# Design review: a minibinder against flagellar FliJ

The binder covered a mostly helical surface near the N-terminus of FliJ, a flagellar protein from a Dehalococcoidia bacterium. There, a strip of leucines and a phenylalanine ran between polar and charged residues, and the 72-residue minibinder laid two helices along it. All structures and outcomes here were computed predictions, with no experiment behind them.

Target sequence: MKEARFRLESLLQFADQLVDLLTLELSALERSLLAAREAAADVSRRLRHERAAVLKQTAEGGFRPPEVASVWAYLERLERKAAELKESAAALEAAVARKRDELLAAEKERRMLLKLKEEFEAAVRAELNRRHQQFLDELAGGRHFRSRHEG

Starting binder: NVRGKIAAMLEGLEEFLEQDAPLEDLELAFRRIEDTQRHIATHRAGPRLARRAGRVRRRILRQIRRRRRAER

Each step mutated the incumbent, the best design up to that point, and was compared with it.

## 1. Valine in place of Ile6

Ile6, in the binder's first helix, only grazed the target's Leu21. With valine there, predicted binding deteriorated, and the starting design stayed. Valine made no consistent target contact, perhaps because it was too short, though so faint an interaction explained little of the loss.

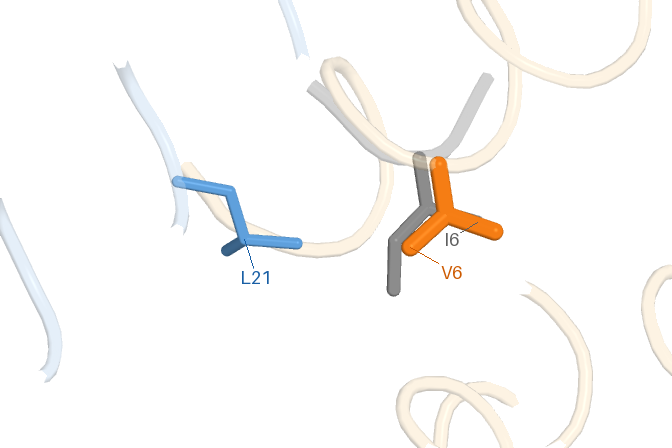
Valine in place of Ile6 near the target's Leu21, with the old side chain gray, the new one orange and target residues blue. In every panel, a dashed line is a polar contact in that particular model; the discussion ignores those that don't recur across predictions.

## 2. Arginine in place of Glu15, methionine in place of Phe16

In the first helix, Glu15 formed a salt bridge with the target's Arg5 and touched its Ser10, while Phe16 rested on target Leu11. Carrying both mutations, the modelled complex appeared less stable than the incumbent, and they were dropped.

Arg15 hydrogen-bonded to target Gln13, Met16 still met Leu11, and the binder's Lys5 reached target Leu24. A positive charge near the target's Arg5 or the loss of the aromatic ring could have been responsible.

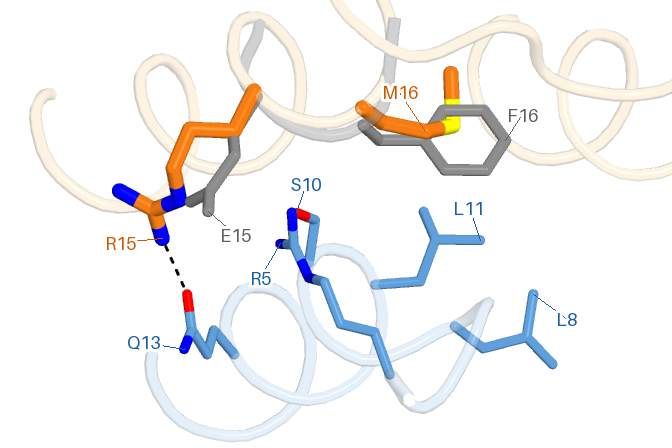
Arginine in place of Glu15 and methionine in place of Phe16, with target Arg5, Ser10, Leu11 and Gln13.

## 3. Leucines in place of Ile6 and Arg32

Ile6 brushed target Leu21, and Arg32, in the second helix, lay against target Phe14 and paired with target Glu109. The binder with both leucines matched the incumbent in predicted affinity and was not adopted.

Leu6 still brushed Leu21, and Leu32 kept Phe14 but gave up the salt bridge. The binder's backbone also gained hydrogen bonds to target Ser10. The salt bridge looked dispensable, although gains elsewhere might have hidden a cost.

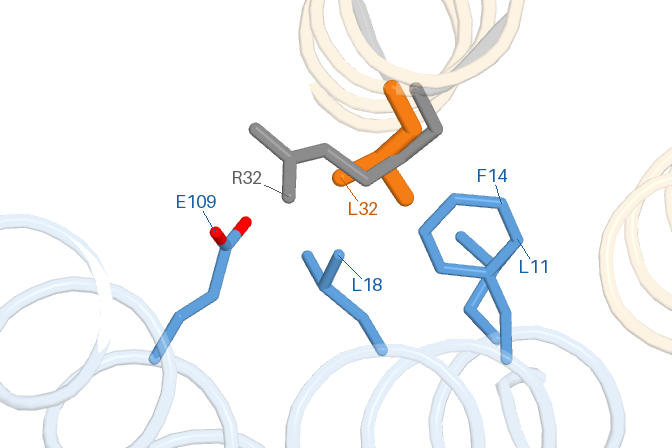
Leucine in place of Arg32, with target Leu11, Phe14, Leu18 and Glu109.

## 4. Tyrosine in place of Leu28, methionine in place of Arg32

Leu28 touched the target's Leu11, and Arg32, one turn along the second helix, engaged its Phe14 and Glu109. Swapped into the incumbent, the pair boosted predicted binding, and this design became the new incumbent.

Tyr28 kept Leu11 and extended to target Leu113 and Glu109, hydrogen-bonding to the latter. Met32 covered both Leu11 and Phe14, and the binder's Lys5 settled against target Leu21. Fuller burial of the hydrophobic patch was a plausible cause, but neither mutation could be credited alone.

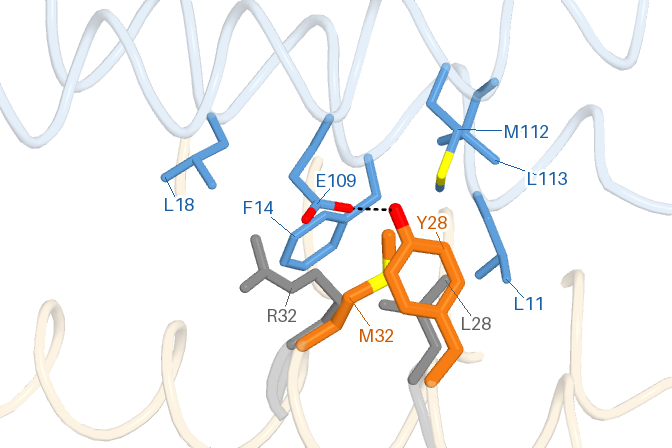
Tyrosine in place of Leu28 and methionine in place of Arg32, with target Leu11, Phe14, Glu109 and Leu113.

## 5. Leucine in place of Ala8

Ala8, in the first helix, sat against the target's Gln17. Predicted binding held steady with leucine, so alanine remained. Leucine met the same glutamine and nothing more. It suits a helix well, but its extra carbons probably found little to bury against this polar neighbor.

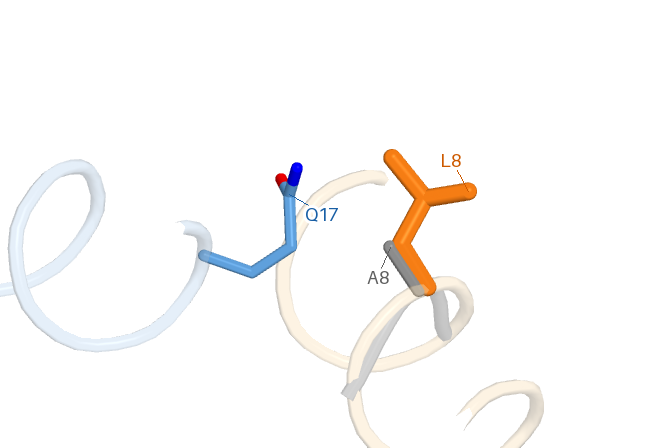
Leucine in place of Ala8, with target Gln17.

## 6. Glycine in place of Asn1

Asn1, at the binder's tip ahead of the first helix, lightly touched target Leu24. With glycine, the modelled complex appeared as stable as the incumbent, which was retained. Glycine had no lasting contact, suggesting that the asparagine had contributed little.

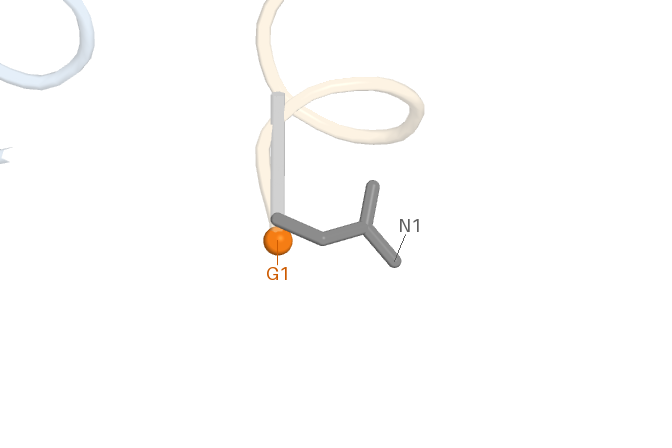
Glycine in place of Asn1, with no target residue close enough to be drawn.

## 7. Phenylalanine in place of Ala8

Ala8 offered just a methyl group to the target's Gln17. The binder with phenylalanine was predicted to underperform the incumbent by a wide margin and was discarded. The ring also contacted only Gln17, so the contacts did not account for the drop. A rigid, bulky group may have fitted poorly where the more flexible leucine could adjust.

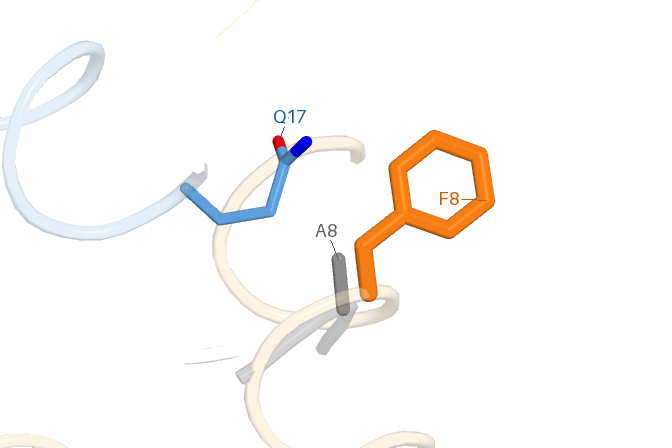
Phenylalanine in place of Ala8, with target Gln17.

## 8. Arginine in place of Lys5, glutamine in place of Phe16

Lys5, in the first helix, formed a salt bridge with target Asp20, hydrogen-bonded to Gln17 and leaned on Leu21. Phe16 covered target Leu11. Together, the mutations severely impaired predicted binding and were rejected.

The binder's new arginine preserved the lysine's contacts and added target Leu24. Gln16 stayed against Leu11 and hydrogen-bonded to the backbone of target Arg7. Putting a polar amide on a hydrophobic leucine seemed the likelier problem, and step 2 had also lost ground without Phe16, but neither step isolated that position.

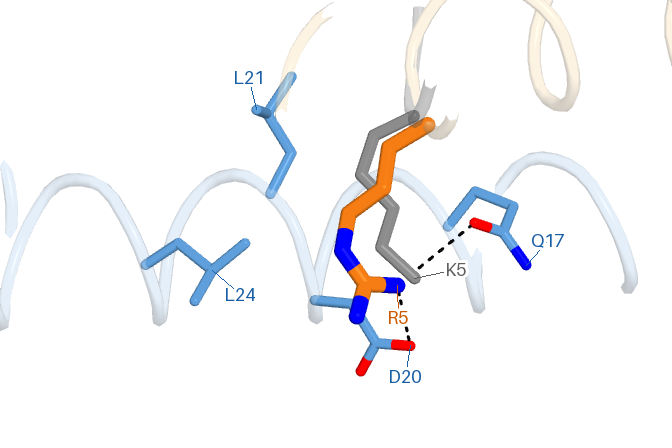
Arginine in place of Lys5, with target Gln17, Asp20, Leu21 and Leu24.

## 9. Threonine in place of Ala8

Ala8's partner was again the target's Gln17. With threonine, predicted binding weakened, and the incumbent stood. Thr8 touched target Gln13 as well as Gln17, and the binder's Lys5 reached target Leu24, but its Met9 lost target Leu21. Threonine branches at its beta carbon and suits helices less well than alanine or leucine, so it may have disturbed the helix's seating.

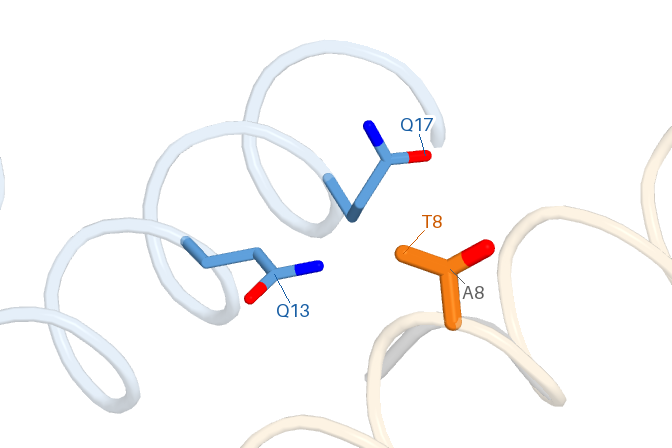
Threonine in place of Ala8, with target Gln13 and Gln17.

## 10. Aspartate in place of Glu15

Glu15 paired with the target's Arg5 and lay against its Ser10. Carrying aspartate, the complex was computed to be about as stable as the incumbent, and glutamate stayed. The shorter acid lost the salt bridge and only skimmed Ser10. That bridge therefore seemed to matter little, which pointed to the charge reversal or the loss of Phe16 in step 2.

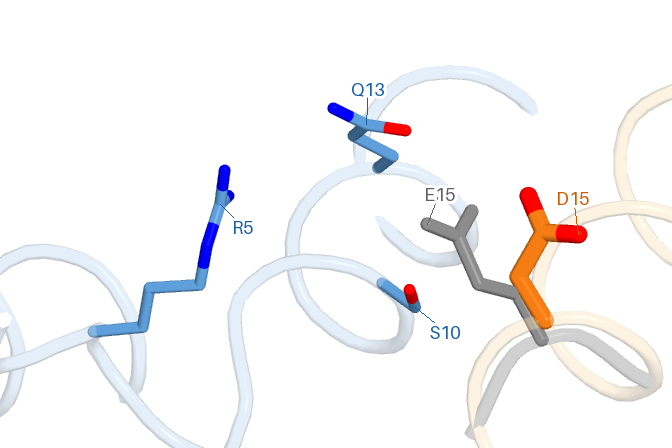
Aspartate in place of Glu15, with target Arg5, Ser10 and Gln13.

## 11. Alanine in place of Gly12

Gly12, in the first helix, made only glancing contact with target Ser10. The binder with alanine was predicted to outbind the incumbent and replaced it, keeping Tyr28 and Met32.

The new methyl group nestled against target Gln13 and Phe14, while the binder's Pro22 lost contact with target Arg7. Alanine probably filled a small gap, and may also have steadied the helix, since glycine favors that conformation poorly.

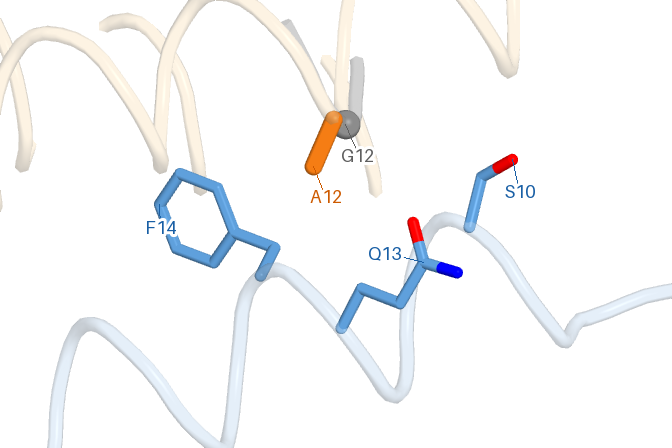
Alanine in place of Gly12, with target Ser10, Gln13 and Phe14.

## 12. Glycine in place of Asn1, lysine in place of His39

Asn1 grazed target Leu24, and His39, in the second helix, touched target Leu21 and hydrogen-bonded to target Glu25. Introducing both mutations did not alter predicted binding, and neither was kept.

Gly1 still grazed Leu24. Lys39 retained Leu21 and formed salt bridges with target Glu25 and Glu102, but came close to target Lys99. Repulsion from that like charge may have offset the attraction.

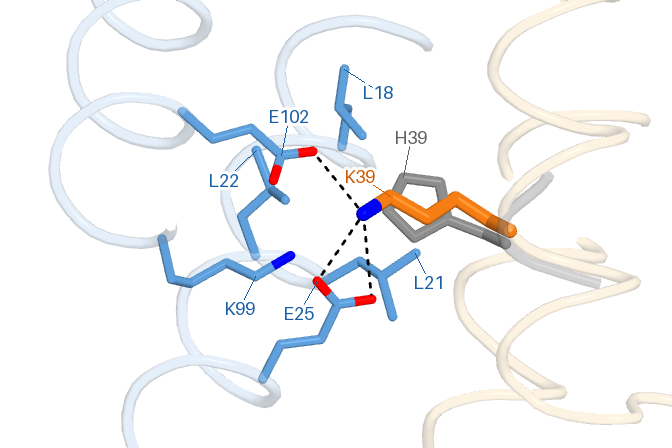
Lysine in place of His39, with target Leu21, Glu25, Lys99 and Glu102.

## 13. Glycine in place of Asn1

Asn1, with its faint contact to target Leu24, was now mutated alone in the Ala12 design. Predicted binding held level, and the incumbent continued. Glycine remained marginally in touch with Leu24. Its neutrality here implied that Lys39 had been roughly neutral too.

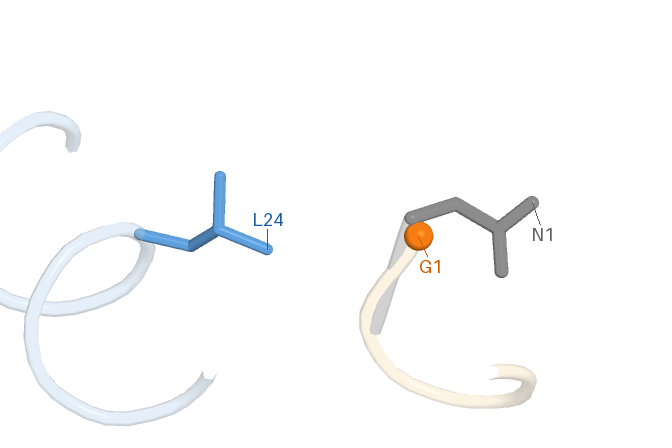
Glycine in place of Asn1, with target Leu24.

## 14. Tyrosine in place of Met32

Met32 lay across the target's Leu11 and Phe14. With tyrosine, the modelled complex appeared no more or less stable than the incumbent, so methionine stayed. Tyr32 kept both partners and hydrogen-bonded to target Glu109, while the binder's Tyr28 traded its packing against Glu109 for target Met112. The contacts seemed redistributed with no net benefit.

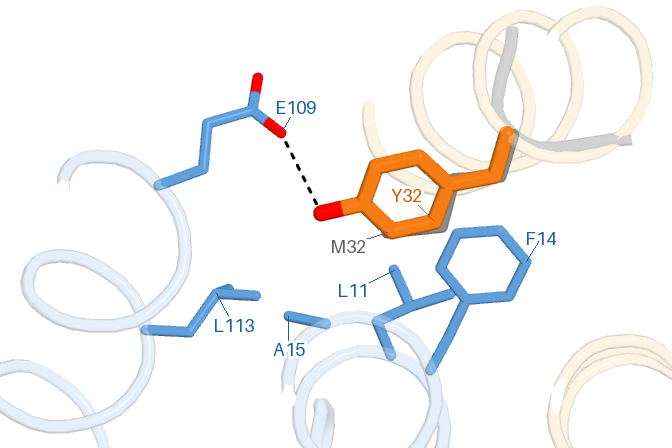
Tyrosine in place of Met32, with target Leu11, Phe14, Glu109 and Leu113.

## 15. Phenylalanine in place of Ala12, lysine in place of His43

Ala12 fitted against target Gln13 and Phe14, and His43, in the second helix, hydrogen-bonded to target Glu25. The double mutant fell far short of the incumbent in predicted binding and was set aside.

The prediction could not place this binder reliably, so no new contacts could be read. A ring probably overfilled the space that had suited a methyl group, although a contribution from Lys43 could not be excluded.

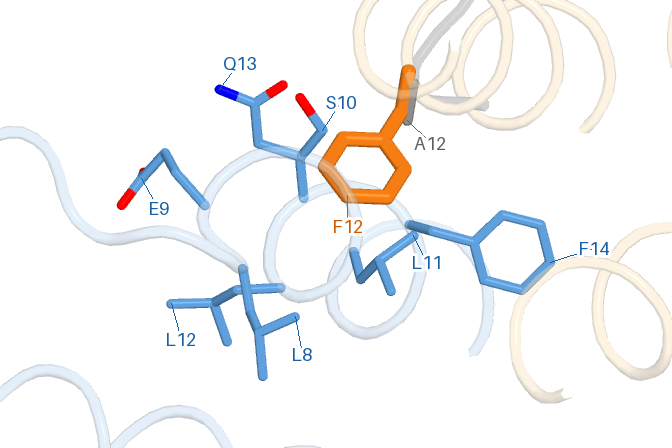
Phenylalanine in place of Ala12, laid onto the earlier design's pose, with target Ser10, Leu11, Gln13 and Phe14.

## 16. Phenylalanine in place of Tyr28

Tyr28 contacted target Leu11, Glu109 and Leu113, with a hydrogen bond to Glu109. Exchanging it for phenylalanine left predicted binding essentially unchanged, and tyrosine was retained. Phe28 lost the hydrogen bond, kept the same neighbors and added target Met112. The ring thus seemed more important than the hydroxyl.

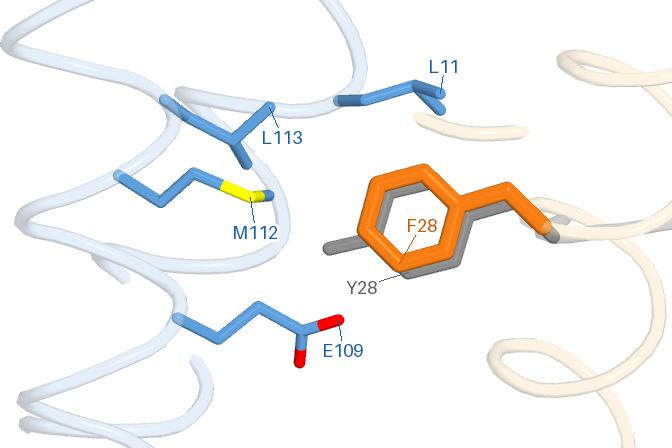
Phenylalanine in place of Tyr28, with target Leu11, Glu109, Met112 and Leu113.

## 17. Valine in place of Ala8, phenylalanine in place of Asp25

Ala8 touched target Gln17, while Asp25, in the second helix, formed a salt bridge with target Arg7 and rested against target Leu8. Predicted binding deteriorated with the pair, and both were dropped.

Val8 still met Gln17. Phe25 gave up the salt bridge and lay among the target's Leu8, Leu11 and Leu116. Meanwhile the binder's Tyr28 lost Leu11, and its Lys5 lost the bridge to target Asp20. The new ring may have competed with Tyr28, or valine, beta-branched like threonine, may have unsettled the first helix.

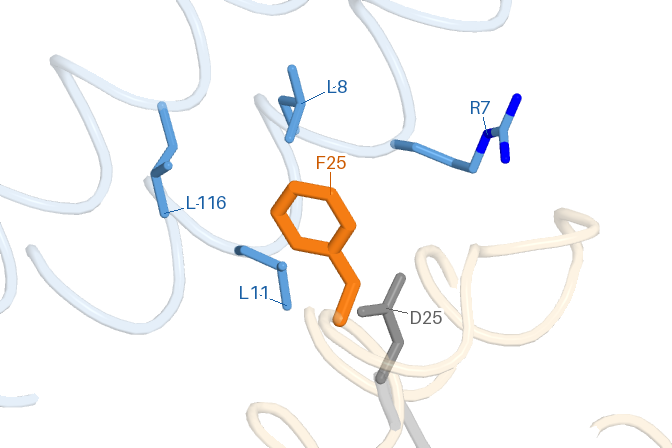
Phenylalanine in place of Asp25, with target Arg7, Leu8, Leu11 and Leu116.

## 18. Alanine in place of Val2

Val2, at the start of the first helix, pressed against target Leu21. Carrying alanine, the modelled complex looked as stable as the incumbent, which stayed. Ala2 only brushed target Leu21 and Leu24, so close packing at this end appeared unnecessary.

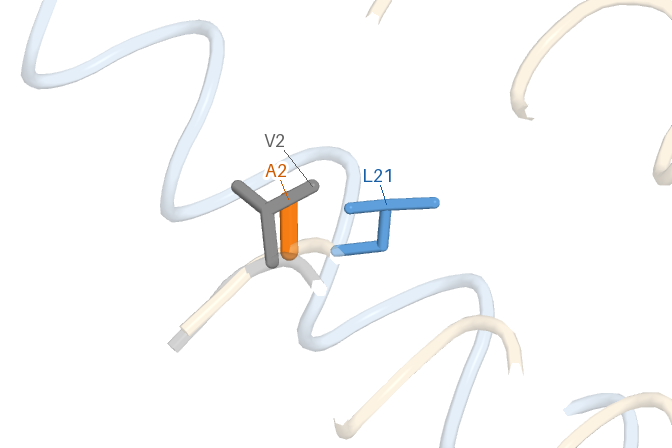
Alanine in place of Val2, with target Leu21.

## 19. Arginine in place of His39

His39 touched the target's Leu21 and hydrogen-bonded to its Glu25. The binder with arginine equalled the incumbent in predicted affinity, and histidine was kept. Arg39 lay along target Leu18 and Leu21 and paired with Glu25 and Glu102. Like lysine, it approached target Lys99, which may have cancelled the benefit.

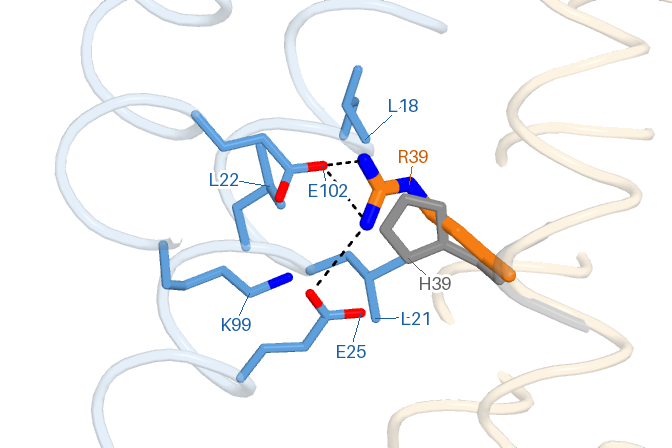
Arginine in place of His39, with target Leu18, Leu21, Glu25, Lys99 and Glu102.

## The best design and what the target favored

The best design came from step 11 and carried alanine in place of Gly12, tyrosine in place of Leu28 and methionine in place of Arg32. Its predicted binding was far better than the starting design's, and its interface was modelled with confidence.

Final binder: NVRGKIAAMLEALEEFLEQDAPLEDLEYAFRMIEDTQRHIATHRAGPRLARRAGRVRRRILRQIRRRRRAER

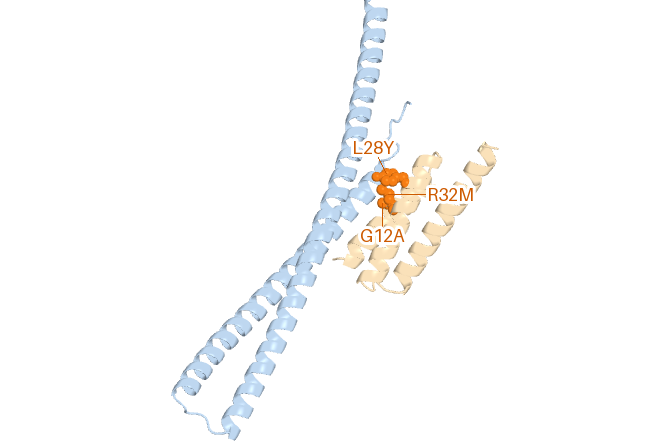
The whole final complex, with the target pale blue, the binder pale orange and side chains that differ from the start as orange spheres.

The predictions favored close hydrophobic coverage of the target's Leu11 and Phe14. On the binder, that meant alanine at position 12, an aromatic ring at 28 reaching target Leu113, and methionine or tyrosine at 32. Phe16 appeared worth keeping, though it was never mutated alone. The binder's Met9 and Leu13 also covered Phe14 but went untested.

Around that core, the binder's Lys5, Asp25 and His43 paired with the target's Asp20, Arg7 and Glu25, respectively, though their individual worth was not established. Binder positions 1, 2 and 39 tolerated the mutations tried, as did a shorter acid at 15, and extra salt bridges from 39 brought no predicted gain.

The predictions argued against valine at binder position 6 and against phenylalanine or threonine at 8, where alanine or leucine served. Less certainly, because these came in pairs, they discouraged valine at 8, a large side chain at 12, a positive charge at 15, a polar residue at 16 and a ring at 25.